Designing a minibinder for ribosome-recycling factor

The target is ribosome-recycling factor from Chloroflexota.

Target sequence: MSGTVEERMGRAVEAFGKDLGGFRTGRASASLVEHITVDHYGAKTPLNQMAGISVPENTLLVVQPWDPSAIPAIEKALNNAQLGMTPAVDGNIIRLRVPSMTEERRKDLVKQMGKRTEEARIEIRSARRDEQEAIKKLEKNKEIGEDDARRRLEALQKATDAKTAEIDRMAASKEREVLEG

Starting binder, the first template: SDEDIEEQIEAVRRAVQEIAANGGEPNDEYDEVADQVLRLQFRLARRAADGDDEADAQANRVWLLLLQLLQ

The two are predicted to dock like this:
């Protein structure tokens, strides 16, 4: 049996949640660089296996190689990754400044994210519309009674409202995170 | 395809660099590039959430391009 309308709506909410959950919000994080591979003595090694990565400030990443002789290779790998961050070597550490957003640009990002939120709402409304048509067809064909059709349409509307509210809650939470970070 | 993803990342990287070289002011191309970068970010974030480590690294690269565009 293919998925029910509730399963279809649930997948739309889950997909939207995955989109938002993986979305970064402007703070420095080790995850931004930790998997960059460094050509170290002919072997490609992930950065996090050869350096400590710390975030002493919201916009600053510090890479401290276990072996300072690796600094030139790490600097080269960071430059080649084209991250929009220029590595700055300072003794035995490498500093990376994460670009920051102004309040105006944070609002622009929220507006652009709103396009995806609306797409998720459209997916929910489309699922509702398709199921509503199916229920009415079953009633017209006398495969279900009038009372049964009414109960199903009421349940459909409640599910639609619940899933839409869930999307709205997720979007509001992420937008708040973007605006405050 | 996965090869297509790396080409898309490079295409958006070049577009972001051109906007930055042109003073960084929003224009018609800015909105289109921002939309392209965001859609690529969402696609990669979904794959990363499903356990694709390569997509996770790609999402980080694309997210930093978005920050460069929005600064």
């Amino acid at each position: 049996m293919s998925g029910t309308v509730e399963e279809r709506m649930g997948r739309a909410v889950e997909a939207f949640g995955k989109d938002l959950g993986g979305f970064r919000t402007g703070r420095a994080s080790a995850s931004l660089v930790e998997h960059i591979t460094v050509d170290h003595y002919g072997a490609k090694t992930p950065l996090n296996q050869m350096a400590g990565i710390s975030v002493p400030e919201n916009t600053l990443l510090v890479v401290q190689p276990w072996d300072p002789s690796a600094i030139p290779a790490i600097e080269k790998a960071l430059n080649n990754a084209q991250l929009g961050m220029t590595p700055a070597v300072d003794g035995n550490i490498i500093r990376l400044r994460v670009p920051s957003m102004t309040e105006e640009r944070r609002k622009d990002l929220v507006k652009q994210m709103g396009k995806r939120t609306e797409e998720a709402r459209i997916e929910i409304r489309s699922a509702r519309r398709d199921e509503q048509e199916a229920i009415k067809k079953l009633e017209k064909n006398k495969e279900i009674g009038e009372d049964d059709a009414r109960r199903r349409l009421e349940a459909l509307q409640k599910a639609t409202d619940a899933k839409t509210a869930e999307i709205d809650r997720m979007a509001a939470s992420k937008e708040r995170e973007v605006l405050e970070g | 395809s996965d090869e297509d993803i790396e080409e898309q990342i490079e295409a958006v990287r070049r577009a972001v660099q051109e906007i930055a070289a042109n003073g960084g002011e929003p224009n018609d191309e800015y909105d289109e590039v921002a939309d392209q970068v965001l859609r690529l970010q969402f696609r990669l974030a979904r794959r990363a959430a499903d356990g694709d480590d390569e997509a996770d690294a790609q999402a980080n690269r694309v997210w930093l391009l978005l920050l460069q565009l929005l600064q």

Every structure and binding outcome here is a computed prediction, and none has been measured.

Problem. What happens to target binding when the binder carries N60D in helix 3?

Solution. Binding probably stays level, so the template is unchanged. Asn60 hydrogen-bonds to the target's Arg24 and Ser31 backbone and rests against its Leu32. Asp60 keeps these partners and forms a salt bridge with Arg24. On an exposed surface, a charge pair may be worth little more than the hydrogen bond it replaces.

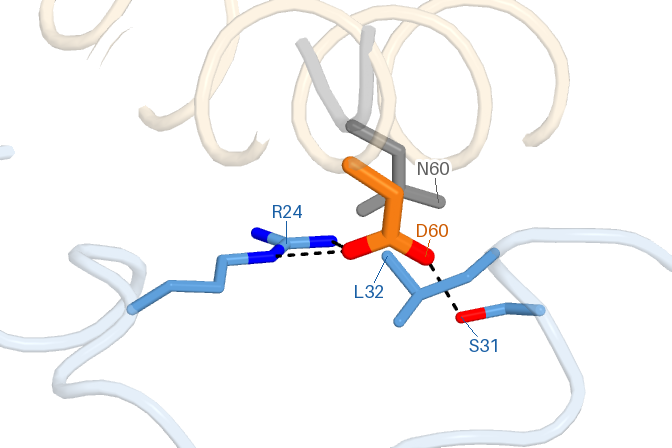
N60D beside target Arg24, Ser31 and Leu32, with the old side chain gray, the new one orange and target residues blue. These views use one predicted model apiece and draw its polar contacts as dashes; some don't hold up in repeat predictions, and the text doesn't count them.

Problem. What does R46F, in helix 2, do to the interaction with the target?

Solution. It is predicted to loosen the interaction and is dropped. Arg46 lies against the target's Ala15 and Lys18 and forms a salt bridge with its Asp19, despite the like charge of target Arg116 nearby. The variant cannot be placed reliably on the target, but a neutral ring cannot make that bridge, which may explain the decline.

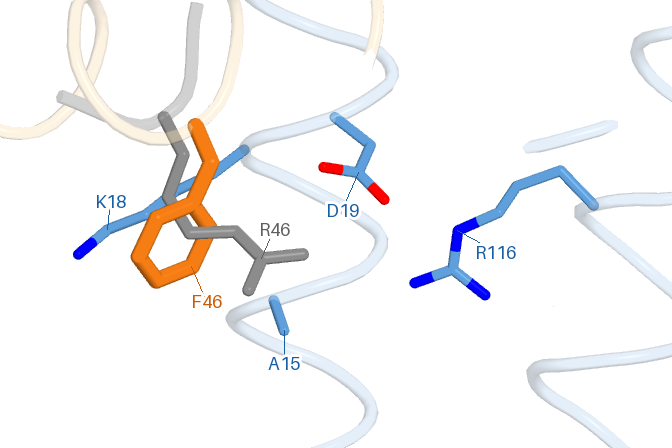
R46F with target Ala15, Lys18, Asp19 and Arg116.

Problem. Would L64P, in helix 3, be preferred over the template?

Solution. No, the template is expected to bind better. Leu64 nestles against the target's hydrophobic Leu32, Leu83 and Met85. With proline, the modelled arrangement becomes uncertain. Proline has less reach and lacks the backbone NH that a helix needs, so both packing and helix shape may suffer.

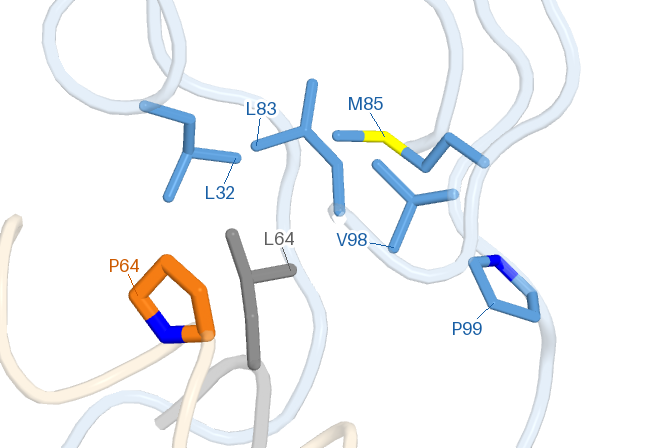
L64P with target Leu32, Leu83, Met85, Val98 and Pro99.

Problem. Would Q68L, in helix 3, be worth keeping for binding?

Solution. Not especially; predicted binding barely changes. Gln68 only grazes the target's Gly84, and Leu68 finds no lasting partner. The added hydrophobic surface apparently has nothing to cover.

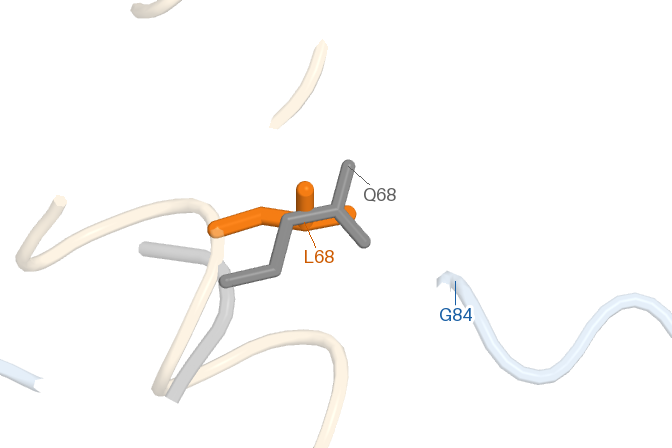
Q68L with target Gly84.

Problem. What happens to binding with Q68E at the same position?

Solution. It probably stays level, and Gln68 remains. Glu68 gives up the faint touch on target Gly84, while binder Leu70 picks up target Arg105. Position 68 seems to contribute little in this template, whether polar, hydrophobic or charged.

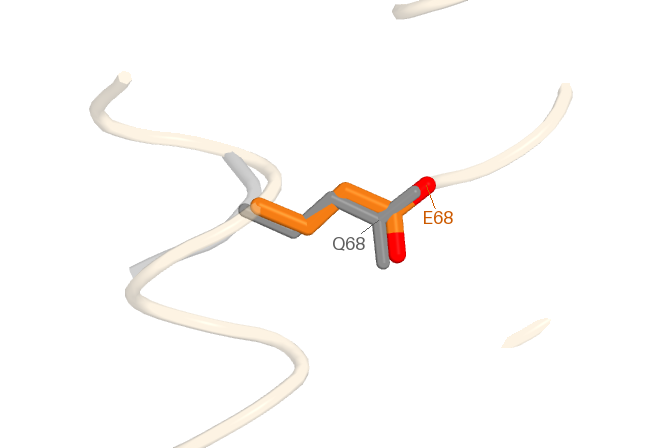
Q68E, with the old binder laid onto the new pose and no target residue close enough to draw.

Problem. What does E10F, in helix 1, do to the interaction?

Solution. Nothing notable; the modelled interaction holds and the template stays. Glu10 just brushes the target's Gln82, and Phe10 makes no consistent contact. The position seems too peripheral for a large ring to help.

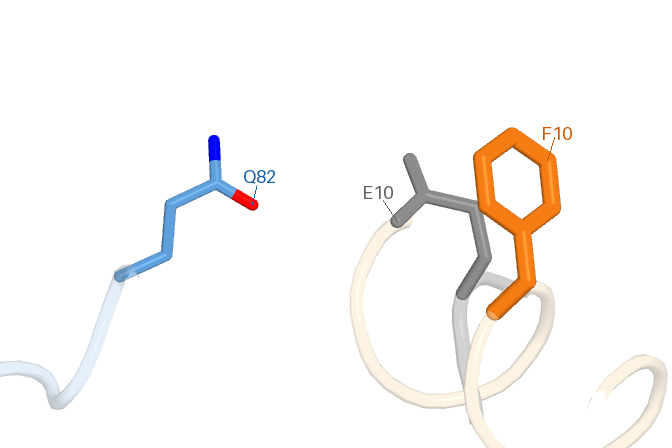
E10F with target Gln82.

Problem. Would the N60A variant be preferred over the template?

Solution. No; neither is predicted to bind better. Alanine loses the hydrogen bonds of Asn60 and only skims the target's Arg24, Ser31 and Leu32. Those bonds therefore seem dispensable, perhaps because water can satisfy the same groups.

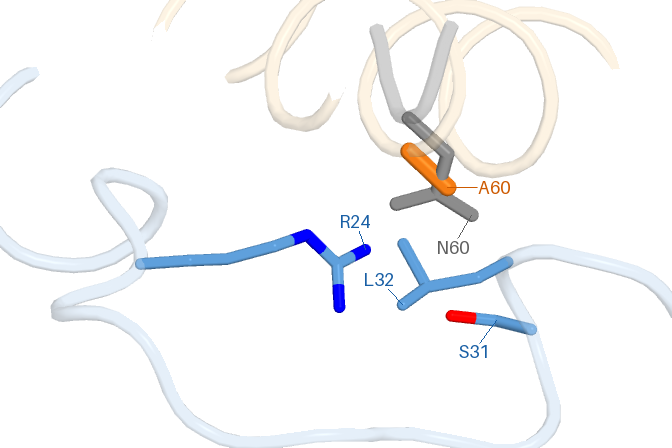
N60A with target Arg24, Ser31 and Leu32.

Problem. Would L70Y, at the end of helix 3, be worth keeping?

Solution. Yes, predicted binding improves, and this variant becomes the template. Leu70 touches the target's Met101 and Leu109; Tyr70 keeps both and extends to its Arg105 and Asp108. A broad ring with a polar tip plausibly suits this partly hydrophobic, partly charged patch. Elsewhere, binder Asp56 gains a backbone hydrogen bond with target Arg24, and binder Trp63 trades target Thr25 for Arg27.

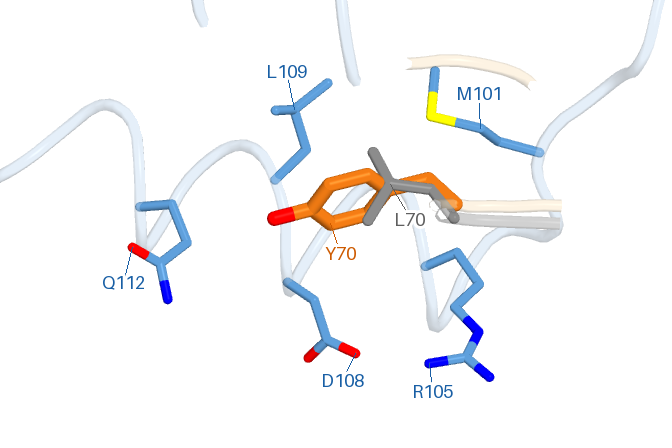
L70Y with target Met101, Arg105, Asp108, Leu109 and Gln112.

Problem. What happens to binding when N60D is added to the Tyr70 template?

Solution. It probably stays level, so Asn60 is retained. Asp60 turns the hydrogen bond with target Arg24 into a salt bridge and hydrogen-bonds to target Ser29 and Ser31. Other contacts shift too, including loss of the bond between binder Tyr30 and target Arg105, with no evident net benefit.

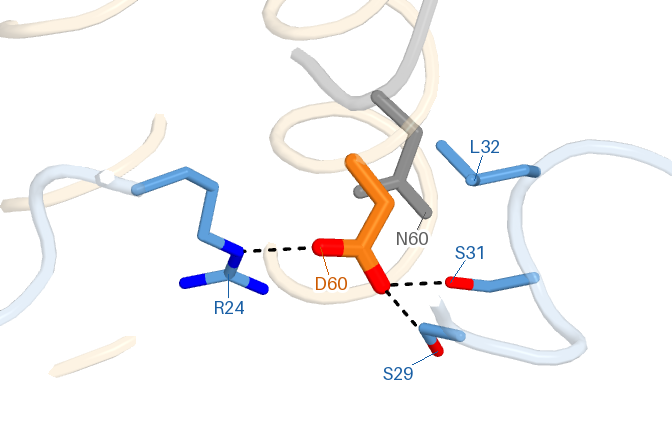
N60D with target Arg24, Ser29, Ser31 and Leu32.

Problem. What does Q71R, at the binder's C-terminus, do to the interaction?

Solution. The interaction is expected to hold, and the template stays. Gln71 rests on the target's Pro99, whereas Arg71 makes only glancing contact with its Gly84, Pro99, Ser100 and Arg105. Firm packing from this last residue seems unnecessary.

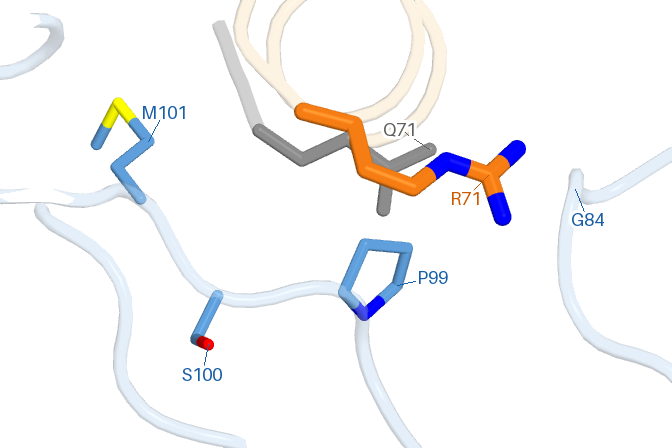
Q71R with target Gly84, Pro99, Ser100 and Met101.

Problem. Would the Q71M variant be preferred over the template?

Solution. No, the template is predicted to bind better. Met71 keeps the contact with target Pro99 and adds a backbone hydrogen bond with target Arg105. However, binder Leu64 loses target Met85, and binder Leu67 loses target Met101. The cost may lie in this disturbed hydrophobic packing along helix 3.

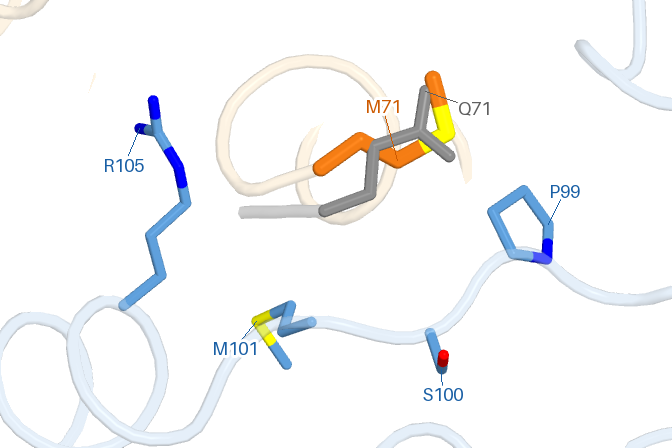
Q71M with target Pro99, Ser100, Met101 and Arg105.

Problem. Would Y30F, in helix 2, be worth keeping?

Solution. Yes, computed binding improves, and Phe30 joins Tyr70 in the template. Tyr30 hydrogen-bonds to the target's Arg105; without the hydroxyl, the ring lies against that arginine instead. Binder Gln68 also settles on target Gly84 and bonds to the target's Leu83 backbone, while binder Leu67 loses target Met101. The gain could come from the ring's packing or from this wider adjustment.

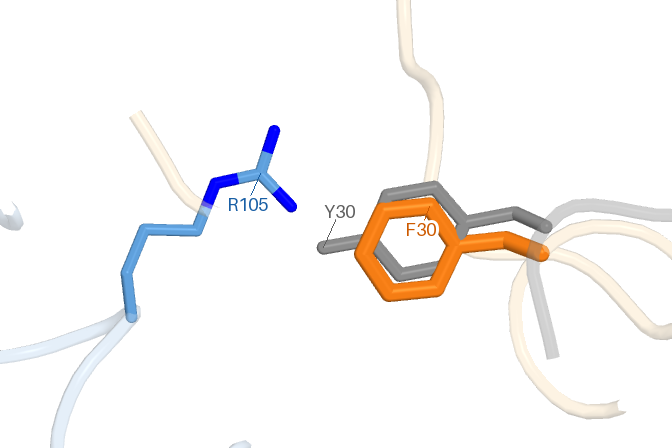
Y30F with target Arg105.

Problem. What happens to binding with D2S, at the start of helix 1?

Solution. It probably stays level, and the mutation is not kept. Neither Asp2 nor Ser2 has a stable target contact. Binder Leu67 regains target Met101, while binder Asp50 and Gln68 lose some contact, but these distant shifts appear to make little difference.

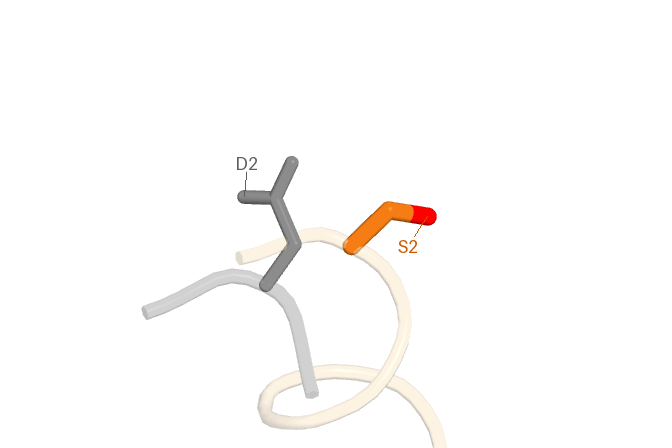
D2S, with no target residue close enough to draw.

Problem. What does L67I, in helix 3, do to the interaction?

Solution. It is predicted to loosen it, so Leu67 stays. Leu67 touches the target's Pro99, and Ile67 touches both Pro99 and Met101. Yet hydrogen bonds are lost between the binder's Gly24 backbone and target Arg105, and between binder Asn60 and target Ser31, while binder Gln71 leaves Pro99. Isoleucine branches closer to the backbone and may seat the helix less well, even though binder Asp31 gains a backbone bond with target Gln112.

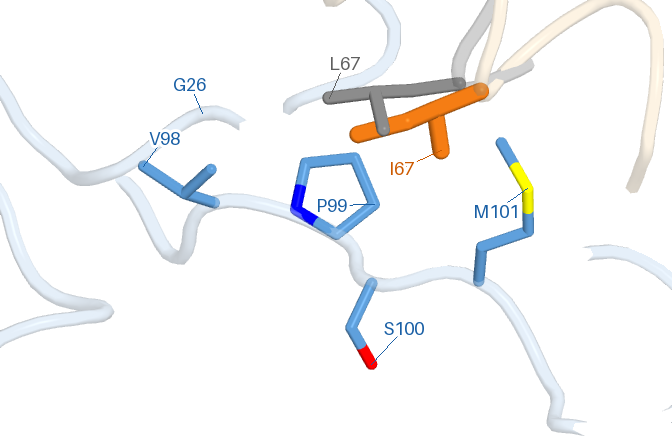
L67I with target Gly26, Val98, Pro99, Ser100 and Met101.

Problem. Would Q41L, in helix 2, be preferred over the template?

Solution. Yes, it is predicted to bind far better and becomes the template, retaining Phe30 and Tyr70. Gln41 lies against the target's Phe23, whereas Leu41 covers its Gly22. Glycine leaves the surface open to close approach, and leucine can fill that space without burying a polar amide. Binder Leu67 regains target Met101, but binder Leu38, Ala45 and Arg46 each lose some packing, so contacts alone do not explain the size of the gain.

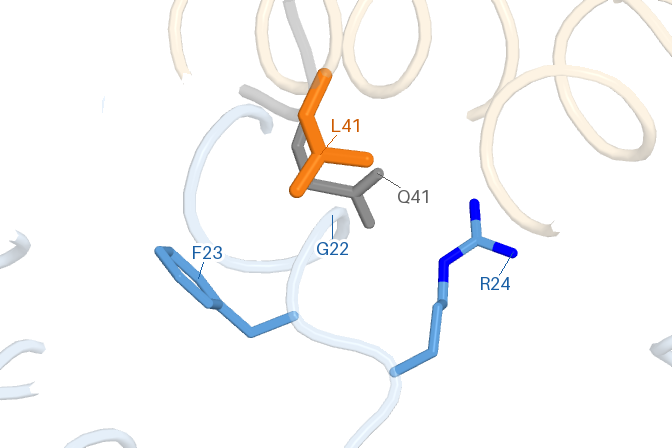
Q41L with target Gly22, Phe23 and Arg24.

Problem. Would N60D be worth keeping in the Leu41 template?

Solution. Not especially; predicted binding barely changes. Asp60 again forms a salt bridge with target Arg24 and hydrogen bonds with target Ser29 and Ser31, but lacks the contact Asn60 makes with target Leu32. Once more, the extra polar bonding brings no apparent advantage.

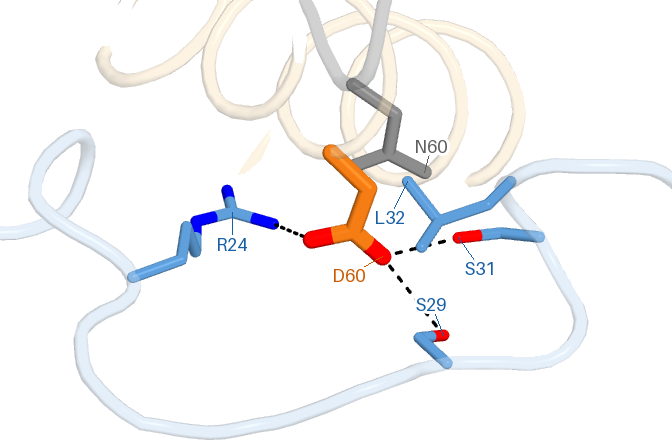
N60D with target Arg24, Ser29, Ser31 and Leu32.

Problem. What happens to binding when the binder carries L66Q in helix 3?

Solution. It probably deteriorates sharply, and the template stands. Leu66 spans the target's Phe23 and Leu109, but Gln66 keeps only Leu109. Binder Trp63 also slips off target Phe23 and Thr25. A polar amide likely disrupts the hydrophobic cluster around Phe23, and new contacts elsewhere do not compensate.

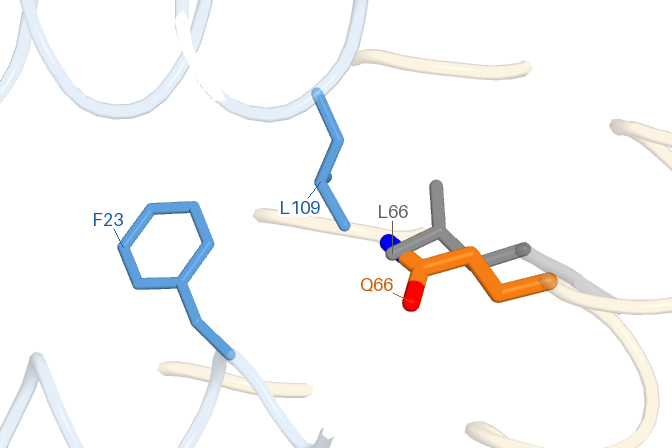
L66Q with target Phe23 and Leu109.

The best design carries Y30F, Q41L and L70Y and is predicted to bind far better than the starting binder, with a confidently modelled interface.

Final sequence: SDEDIEEQIEAVRRAVQEIAANGGEPNDEFDEVADQVLRLLFRLARRAADGDDEADAQANRVWLLLLQLYQ

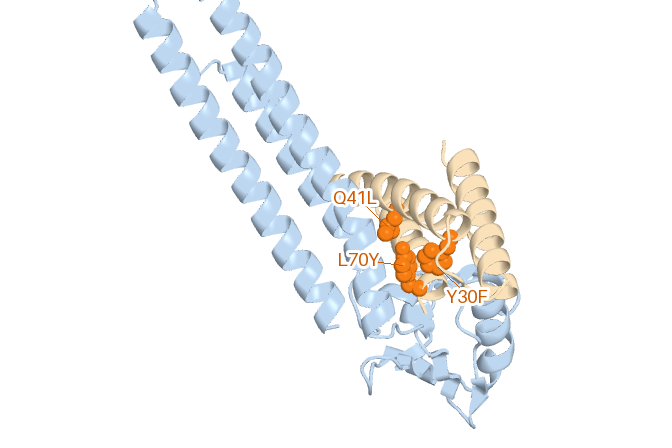
The final complex, with the target pale blue, the binder pale orange and side chains that differ from the start as orange spheres.

The predictions favor hydrophobic coverage from binder helices 2 and 3: Leu41 over target Gly22, Leu66 against target Phe23 and Leu109, Leu64 on target Leu32, Leu83 and Met85, and Leu67 on target Pro99 and Met101. Binder Leu38, Phe42 and Trp63 also surround Phe23, though no trial tests them. Tyrosine suits position 70, across target Met101, Asp108 and Leu109. Phenylalanine is favored over tyrosine at 30, although it shows no steady contact in the final model. Binder Arg46 supplies a positive partner for target Asp19, and the untested binder Asp50 and Asp56 pair with target Lys18 and Arg24.

Binder positions 2, 10, 60 and 68 tolerate the substitutions tried without predicted gain, as does 71 with arginine. The predictions argue against phenylalanine at 46, proline at 64, isoleucine at 67, methionine at 71 and, most strongly, polar glutamine at 66.